Side chain choices for a minibinder against UPF0303 protein BK131_25995

A lone tryptophan, set in a helix among charged residues and flanking loops, is the most distinctive feature of this site on UPF0303 protein BK131_25995 from Paenibacillus. Every structure and binding outcome below comes from computation, not from experiment.

The target sequence is: MTEKLKEMQQEEKDLVFGTFDSETALNLGLHLVEEAKRRSQAVTIDITLKGHRLFLHAMEGTHPDNEDWIRRKNNVVNHFSSSSWHTALRMRSENQTLEQDFSLPASDYVLAGGAFPLILKNEGQVGTITVSGLPDEEDHDLVTTAIRSFLLQQE

The starting minibinder, 68 residues long, is: NKGEMTPAEEREFEEAKERFYRAYEASLEARAGGAPNLPEADEEYHQARNAYYEVEERLARLYPHQFI

Modelled complex:
């Protein structure tokens, strides 16, 4: 529909992994910390693969509420197989709501940026890569920028 | 009226957004300096974040094309 929605769809095609194990999660998590530091920002970071949390780090001073924000963002990604920010903008463009159109309660789902599907080239989505602590677009941009640079460094 | 926010709604949204950004910056500054006001800054950050998302969610439901 909009050029922004097309860009977000393309992100999910581009930002995919060939393989992903516990060592990848550790290295990506540390890469996210470094990107946040370069931006002078502090976030809580979660990387989950097939229900197993492989990385959790709350940067100094982040608020404990971030874990609940992460849980609710992840639930959106796991339900819709799109990043939480892509889902938010798509639903706005289609005049949809979580409760009316999908019967998903706000207590467990939030349309806020920062959660991105962990996608394996040959398996599809197998988990989530999530940050929390910044406004929507900033959380989303941090996570996608870090994944992109991480993947380029792996080539 | 359903196509656009009223001036009052626009003001409410901008004020909530400004409050959230200020609270976020203040929280980071308090941490960087080890300031004695850190508990107050963290509480304001928490409240401002929740208030911003509540306002954004409500207005985006009423005026979805203004929030894309």
């Amino acid at each position: 529909m909009t050029e922004k929605l097309k860009e977000m769809q393309q992100e999910e095609k581009d930002l995919v992994f060939g393989t992903f194990d516990s060592e990848t999660a550790l290295n990506l998590g540390l890469h996210l910390v470094e990107e946040a530091k370069r931006r002078s920002q502090a976030v809580t970071i979660d990387i989950t693969l097939k229900g197993h949390r492989l990385f959790l780090h709350a940067m100094e001073g982040t608020h404990p509420d971030n874990e609940d924000w992460i849980r609710r963002k992840n639930n959106v990604v796991n339900h819709f197989s799109s990043s939480s920010w892509h889902t938010a903008l798509r639903m706005r463009s289609e005049n949809q709501t979580l409760e009316q159109d999908f019967s998903l309660p706000a207590s467990d789902y939030v349309l806020a940026g920062g959660a991105f599907p962990l996608i394996l080239k040959n398996e599809g989505q197998v988990g989530t890569i999530t940050v929390s602590g910044l406004p929507d677009e900033e959380d989303h941009d941090l996570v996608t920028t870090a994944i992109r640079s991480f993947l380029l460094q792996q080539e | 009226n359903k196509g656009e926010m009223t001036p009052a709604e626009e003001r409410e949204f901008e004020e909530a957004k400004e409050r959230f950004y200020r609270a976020y910056e203040a929280s980071l500054e308090a941490r960087a300096g080890g300031a004695p006001n850190l508990p107050e800054a963290d509480e304001e950050y928490h409240q401002a974040r929740n208030a911003y998302y509540e306002v954004e969610e409500r207005l985006a439901r009423l005026y979805p094309h203004q929030f894309i």

The binder meets the target with two helices and a C-terminal loop. Each step edits the working design, meaning the best one so far, and is compared with it.

Step 1 is R31L+Y52R+E56D. Binder R31, in helix 1, hydrogen bonds to the backbone of target G61. In helix 2, Y52 grazes target D136 and E56 forms a salt bridge with target R92. Should these edits be adopted, the target is predicted to be held far more weakly. The variant cannot be placed reliably. Leucine cannot make arginine's hydrogen bond and aspartate has less reach than glutamate, but no single edit can be blamed.

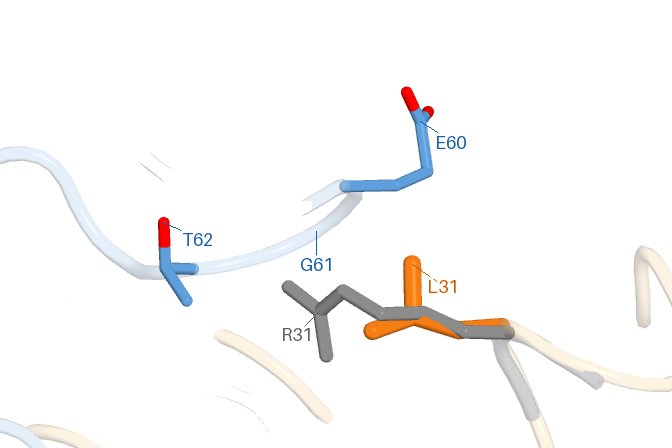
R31L laid onto the earlier pose near target E60, G61 and T62, with the old side chain gray, the new one orange and target residues blue. Dashes in these pictures mark polar contacts in a single prediction; the discussion ignores those that don't recur across predictions.

Step 2 is R49Y+H65Y+F67Y. Binder R49, in helix 2, hydrogen bonds to target N66 and S132 and lies against W69 and G133. In the binder's loop, H65 touches target S93 and F67 touches target R92. Applied to the working design, the set disfavors predicted binding. No dependable pose emerges, so contacts cannot tell us which tyrosine is the trouble.

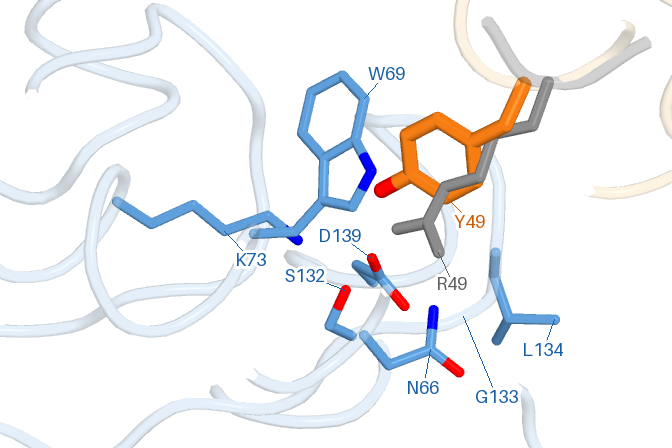
R49Y among target residues including N66, W69, K73 and S132.

Step 3 is E56G, removing a helix 2 glutamate that pairs with target R92 but also sits near the like-charged target D136. The edit is worth a look, because it hardly moves predicted binding. Glycine makes no steady contact and the pose shifts, with binder Y24 gaining target P135 and E138 while binder R49 loses its bond to target S132. Losing an attraction and a repulsion together may roughly cancel. E56 stays.

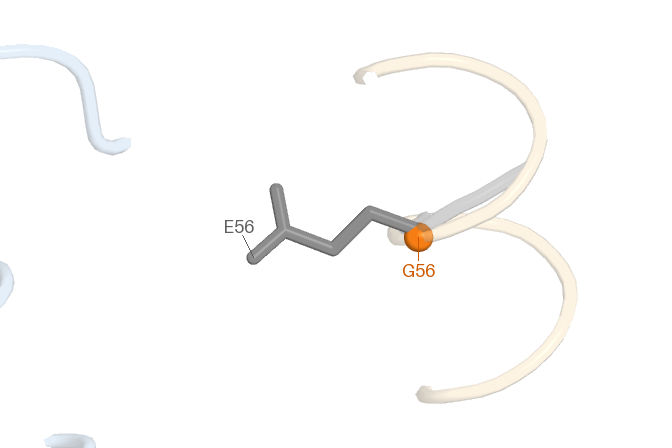
E56G with the old binder laid onto the new pose and no target residue near enough to draw.

Step 4 is Y53A+E56H, both in helix 2. Binder Y53 rests on target W69, A112 and D136 and hydrogen bonds to the last, while E56 bridges to target R92. In the model, this variant behaves as a severely compromised binder, and its placement is uncertain. Since position 56 tolerates glycine, losing the ring at 53 is the likelier cause, though histidine at 56 could do its own harm.

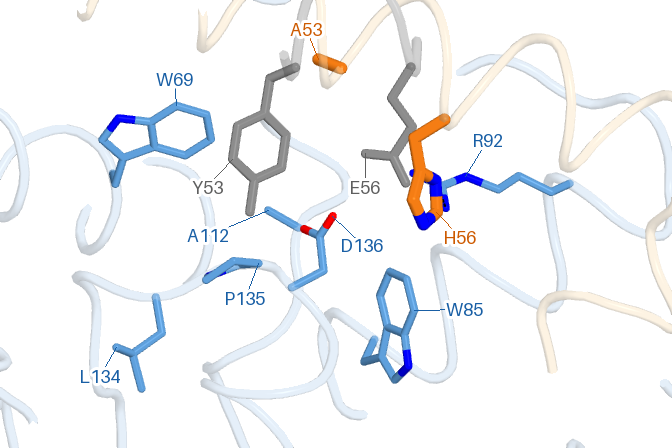
Y53A+E56H with target residues including W69, R92, A112 and D136.

Step 5 is R49F. Besides bonding to target N66 and S132 and touching W69 and G133, this binder arginine holds its charge close to target K73. Judged against the working design, the edit confers improved predicted binding, and it is carried forward. F49 lies against target W69, and binder Y53 trades its packing against target A112 and D136 for V110. A neutral ring probably suits the tryptophan while relieving repulsion from the lysine. The setback in step 2 may therefore come from tyrosine's hydroxyl or from the loop edits.

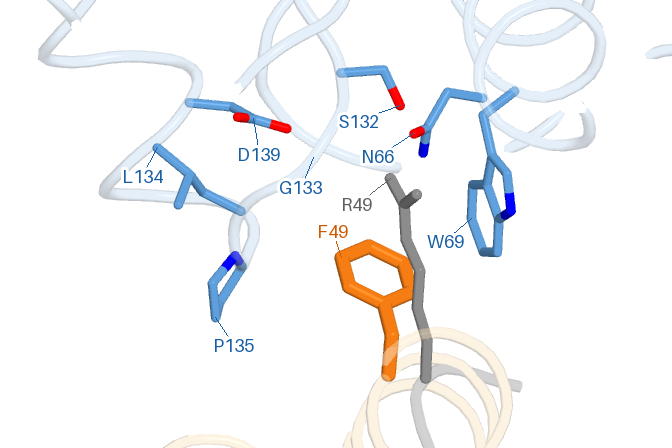
R49F with target residues including N66, W69, S132 and G133.

Step 6 is F20M+Y53H+H65A. Binder F20, in helix 1, sits on target P135, Y53 touches target W69 and V110, and H65 now has no steady partner. Should the trio be adopted, the target is expected to be held more tightly, so it joins the working design. M20 keeps target P135, H53 keeps target W69, and A65 brushes target R92 and N95. The pose shifts, bringing binder Y24 to target Q41, P135 and E138. Smaller side chains may let the helices settle better, but the credit belongs to the group.

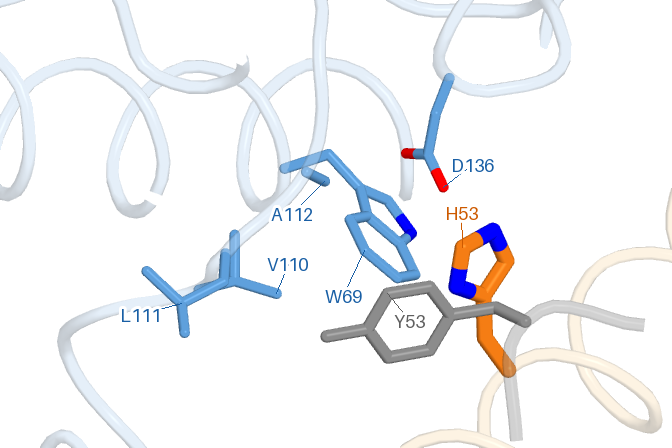
Y53H with target W69, V110, L111, A112 and D136.

Step 7 is A32N, at a helix 1 alanine that only just reaches target S40. Applied to the working design, it strongly disfavors computed binding. N32 gains a hydrogen bond to target S40, but binder R31 stops packing there and binder R61 loses its salt bridge to target E99. The new bond seems to cost more than it brings.

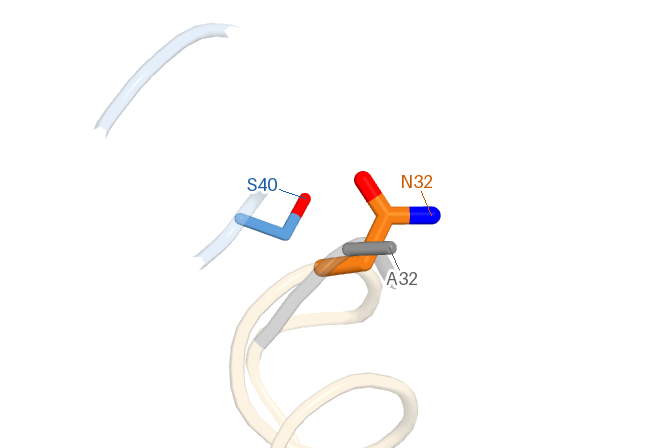
A32N beside target S40.

Step 8 is L28M+A65L. Binder L28, in helix 1, leans on target Q41, and loop residue A65 lightly touches target R92 and N95. The pair deserves a look, because it impairs predicted binding. M28 only skims target R39, S40 and Q41, and L65 finds no steady partner. Binder R61 loses its bridge to target E99 and binder F67 its packing against target R92, so leucine may be unsettling the loop, though neither edit is tested alone.

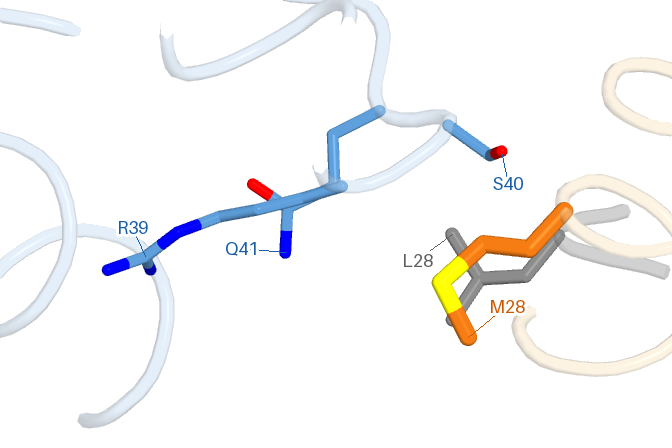
L28M with target R39, S40 and Q41.

Step 9 is Y45Q, replacing a helix 2 tyrosine that hydrogen bonds to the backbone of target G133. The variant is modelled as a much poorer binder. Q45 bonds to the backbone of target G61 instead and touches H63, while the pose shifts and binder Y24 loses target Q41, P135 and E138. This suggests that the tyrosine helps keep the whole binder in register.

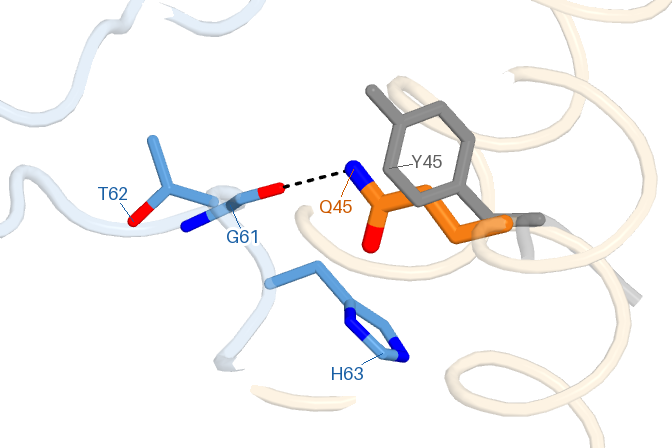
Y45Q near target G61, T62 and H63, with the old binder laid onto the new pose.

Step 10 is L28K+F67I. Binder L28 contacts target Q41, and F67 lies along target R92. Judged against the working design, the pair confers better computed binding and is kept. K28 just grazes target R39 and S40, while I67 retains target R92. Binder P64 gains target Q96 and binder A65 gains target N95, as binder I68 lets go of target R92 and S93. A better seated loop is a plausible reason, although lysine may also suit the polar edge of the site.

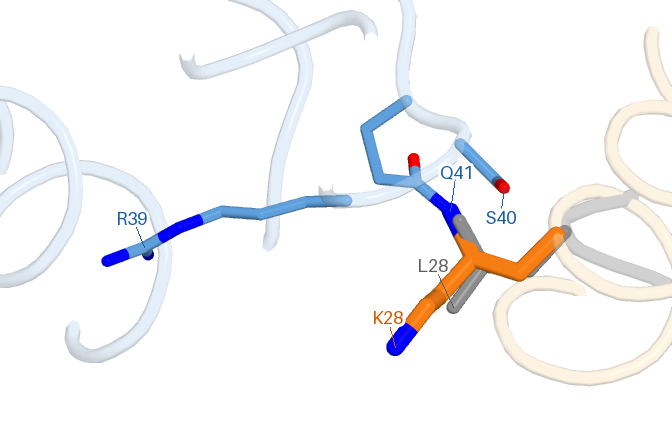
L28K with target R39, S40 and Q41.

Step 11 is Y24F, at a helix 1 ring that covers target L134, P135 and E138. Should it be adopted, the target is predicted to be held about equally tightly. F24 keeps those partners and also touches target Q41, so the ring appears to matter more than its hydroxyl. The working design retains Y24.

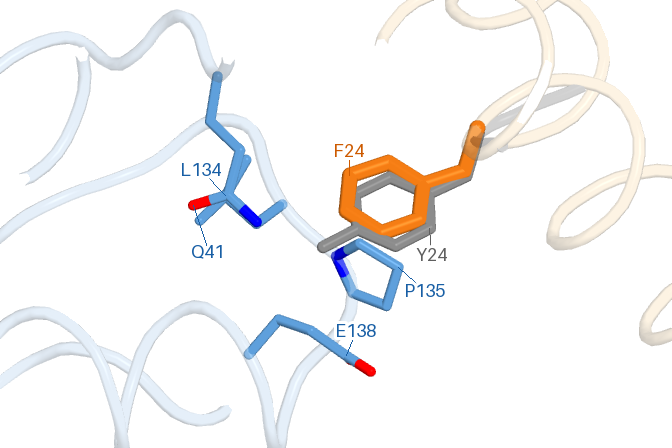
Y24F with target Q41, L134, P135 and E138.

Step 12 is Y45M+I67Q. Binder Y45 bonds to the backbone of target G133, and I67 rests against target R92. Applied to the working design, these edits heavily disfavor predicted binding. The model settles on no trustworthy pose. Methionine cannot replace the tyrosine's hydrogen bond, which fits step 9, but a polar residue at 67 may contribute too.

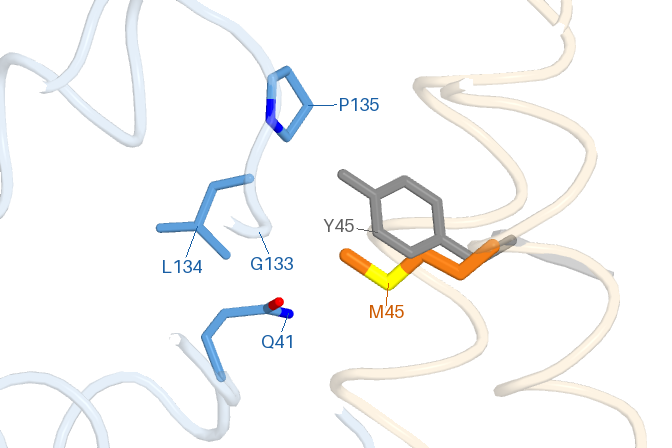
Y45M laid onto the earlier pose near target Q41, G133, L134 and P135.

Step 13 is A60S, at a helix 2 alanine in glancing contact with target T97. It is worth a look, because it leaves computed binding about where it was. Serine makes the same faint contact, and its hydroxyl apparently finds nothing useful to do. A60 stays.

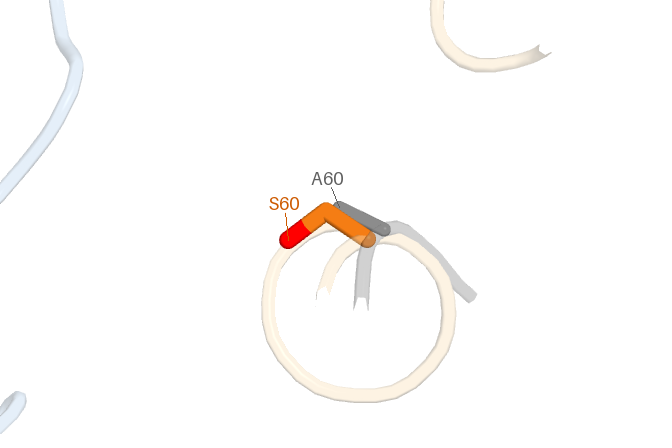
A60S, with no target residue close enough to be shown.

Step 14 is Y24F+K28R, both in helix 1. Binder Y24 covers target L134, P135 and E138, and K28 brushes target R39 and S40. In the prediction, the variant behaves much like the working design and is not kept. Both new side chains touch target Q41 and binder I68 regains target R92, but binder R31 loses its bond to the backbone of target S40. The gains and the loss may offset each other.

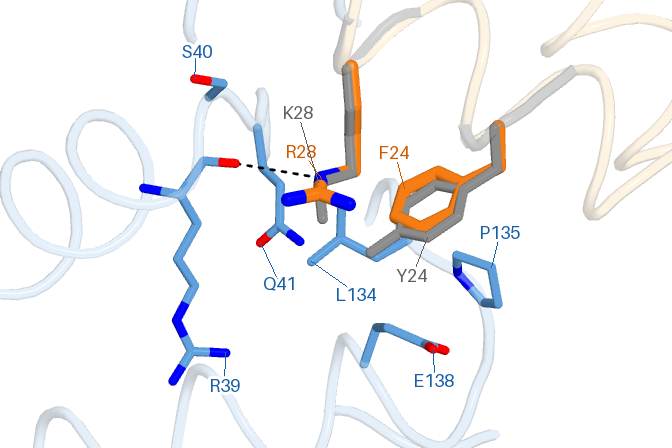
Y24F+K28R with target R39, S40, Q41, L134, P135 and E138.

Step 15 is F13Y+Y45F+I67F. Binder F13, in helix 1, has no steady target contact, Y45 bonds to target G133, and I67 touches target R92. Judged against the working design, the set confers diminished predicted binding. Y13 still has no partner, and F45 lies against target G133, L134 and P135 without the hydrogen bond. F67 keeps target R92, but binder P64 loses target Q96 and T97 and binder A65 loses target N95. Either the missing hydroxyl or the loosened loop could be responsible.

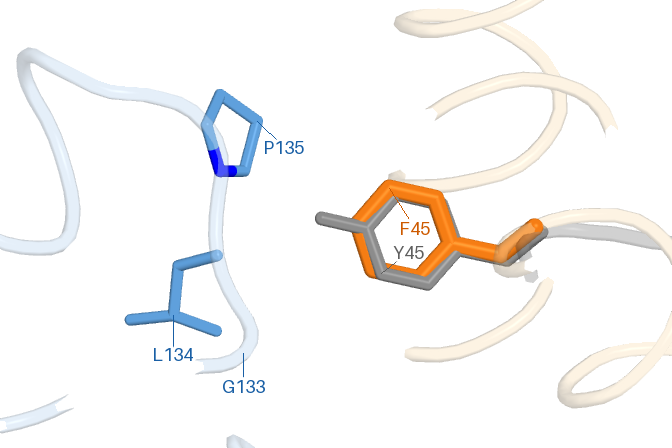
Y45F with target G133, L134 and P135.

Step 16 is Y21R+K28L+N50R. Binder Y21, in helix 1, sits against target P135, K28 skims target R39 and S40, and N50, in helix 2, just reaches target D65. Should these edits be adopted, a far weaker hold on the target is expected. There is no reliable pose to interpret. Aromatic rings pack well against proline, so losing Y21 is one suspect, though it is not isolated.

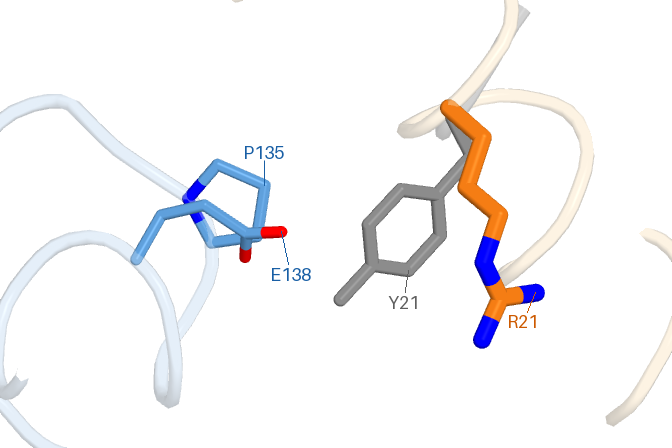
Y21R laid onto the earlier pose near target P135 and E138.

Step 17 is K28Y+R31F+D42H. Binder K28 lies at the fringe of target R39 and S40, R31 touches target S40 and bonds to its backbone, and D42, in helix 2, grazes target G61. Applied to the working design, the combination sharply disfavors modelled binding. The variant cannot be positioned with confidence. Bulky rings may fit this polar edge poorly, and phenylalanine cannot supply arginine's hydrogen bond.

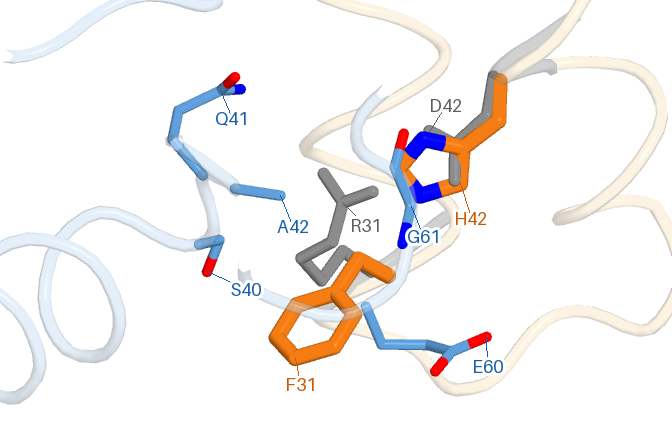
R31F+D42H laid onto the earlier pose near target S40, Q41, A42, E60 and G61.

Step 18 is M20W, at the helix 1 methionine resting on target P135. The edit merits a look, because it greatly impairs predicted binding. W20 still touches the proline, and binder Y24 and K28 gain contacts with target E138 and S40 respectively. However, binder R31, R61 and P64 lose links to target S40, E99 and N95, in that order. The large indole probably nudges the binder enough to strain distant contacts.

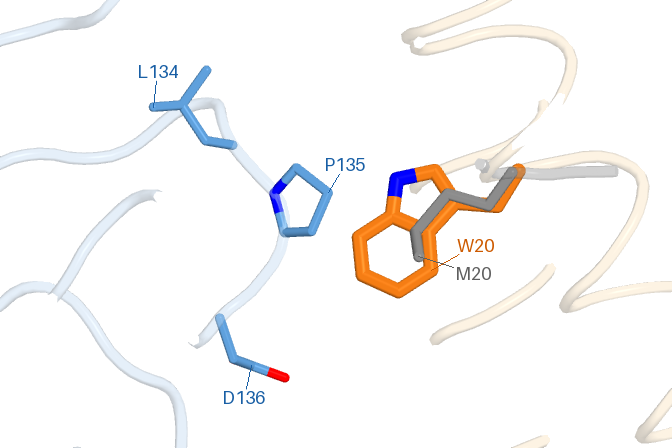
M20W with target L134, P135 and D136.

The best design overall is the one from step 10, carrying F20M+L28K+R49F+Y53H+H65A+F67I. It is predicted to bind far better than the start, and its interface is modelled with confidence.

Its sequence is: NKGEMTPAEEREFEEAKERMYRAYEASKEARAGGAPNLPEADEEYHQAFNAYHEVEERLARLYPAQII

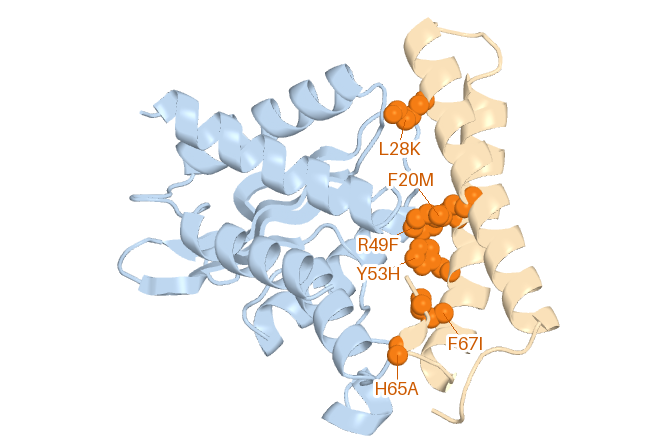
The final complex, with the target pale blue, the binder pale orange and side chains that differ from the start as orange spheres.

The predictions favor a binder that meets target W69 with rings from helix 2, namely phenylalanine at 49, the one gain traced to a single edit, and histidine at 53. Around target P135 they favor a moderately sized hydrophobic residue such as methionine at binder position 20, tyrosine at 21, and either tyrosine or phenylalanine at 24. Binder position 45 is best left as tyrosine, bonded to the backbone of target G133, since every variant replacing it fares worse.

Toward the edges, the favored design keeps binder R31 on target S40, H46 on target H63 and D65, and R61 paired with target E99. Its loop uses P64 and a small A65 against target N95 to T97, with I67 on target R92. Binder positions 56 and 60 look more forgiving, accepting glycine and serine respectively. The predictions argue against arginine at 49 near target K73, tryptophan at 20 and asparagine at 32, and, less certainly, against stripping the ring from 53 or making 31 hydrophobic.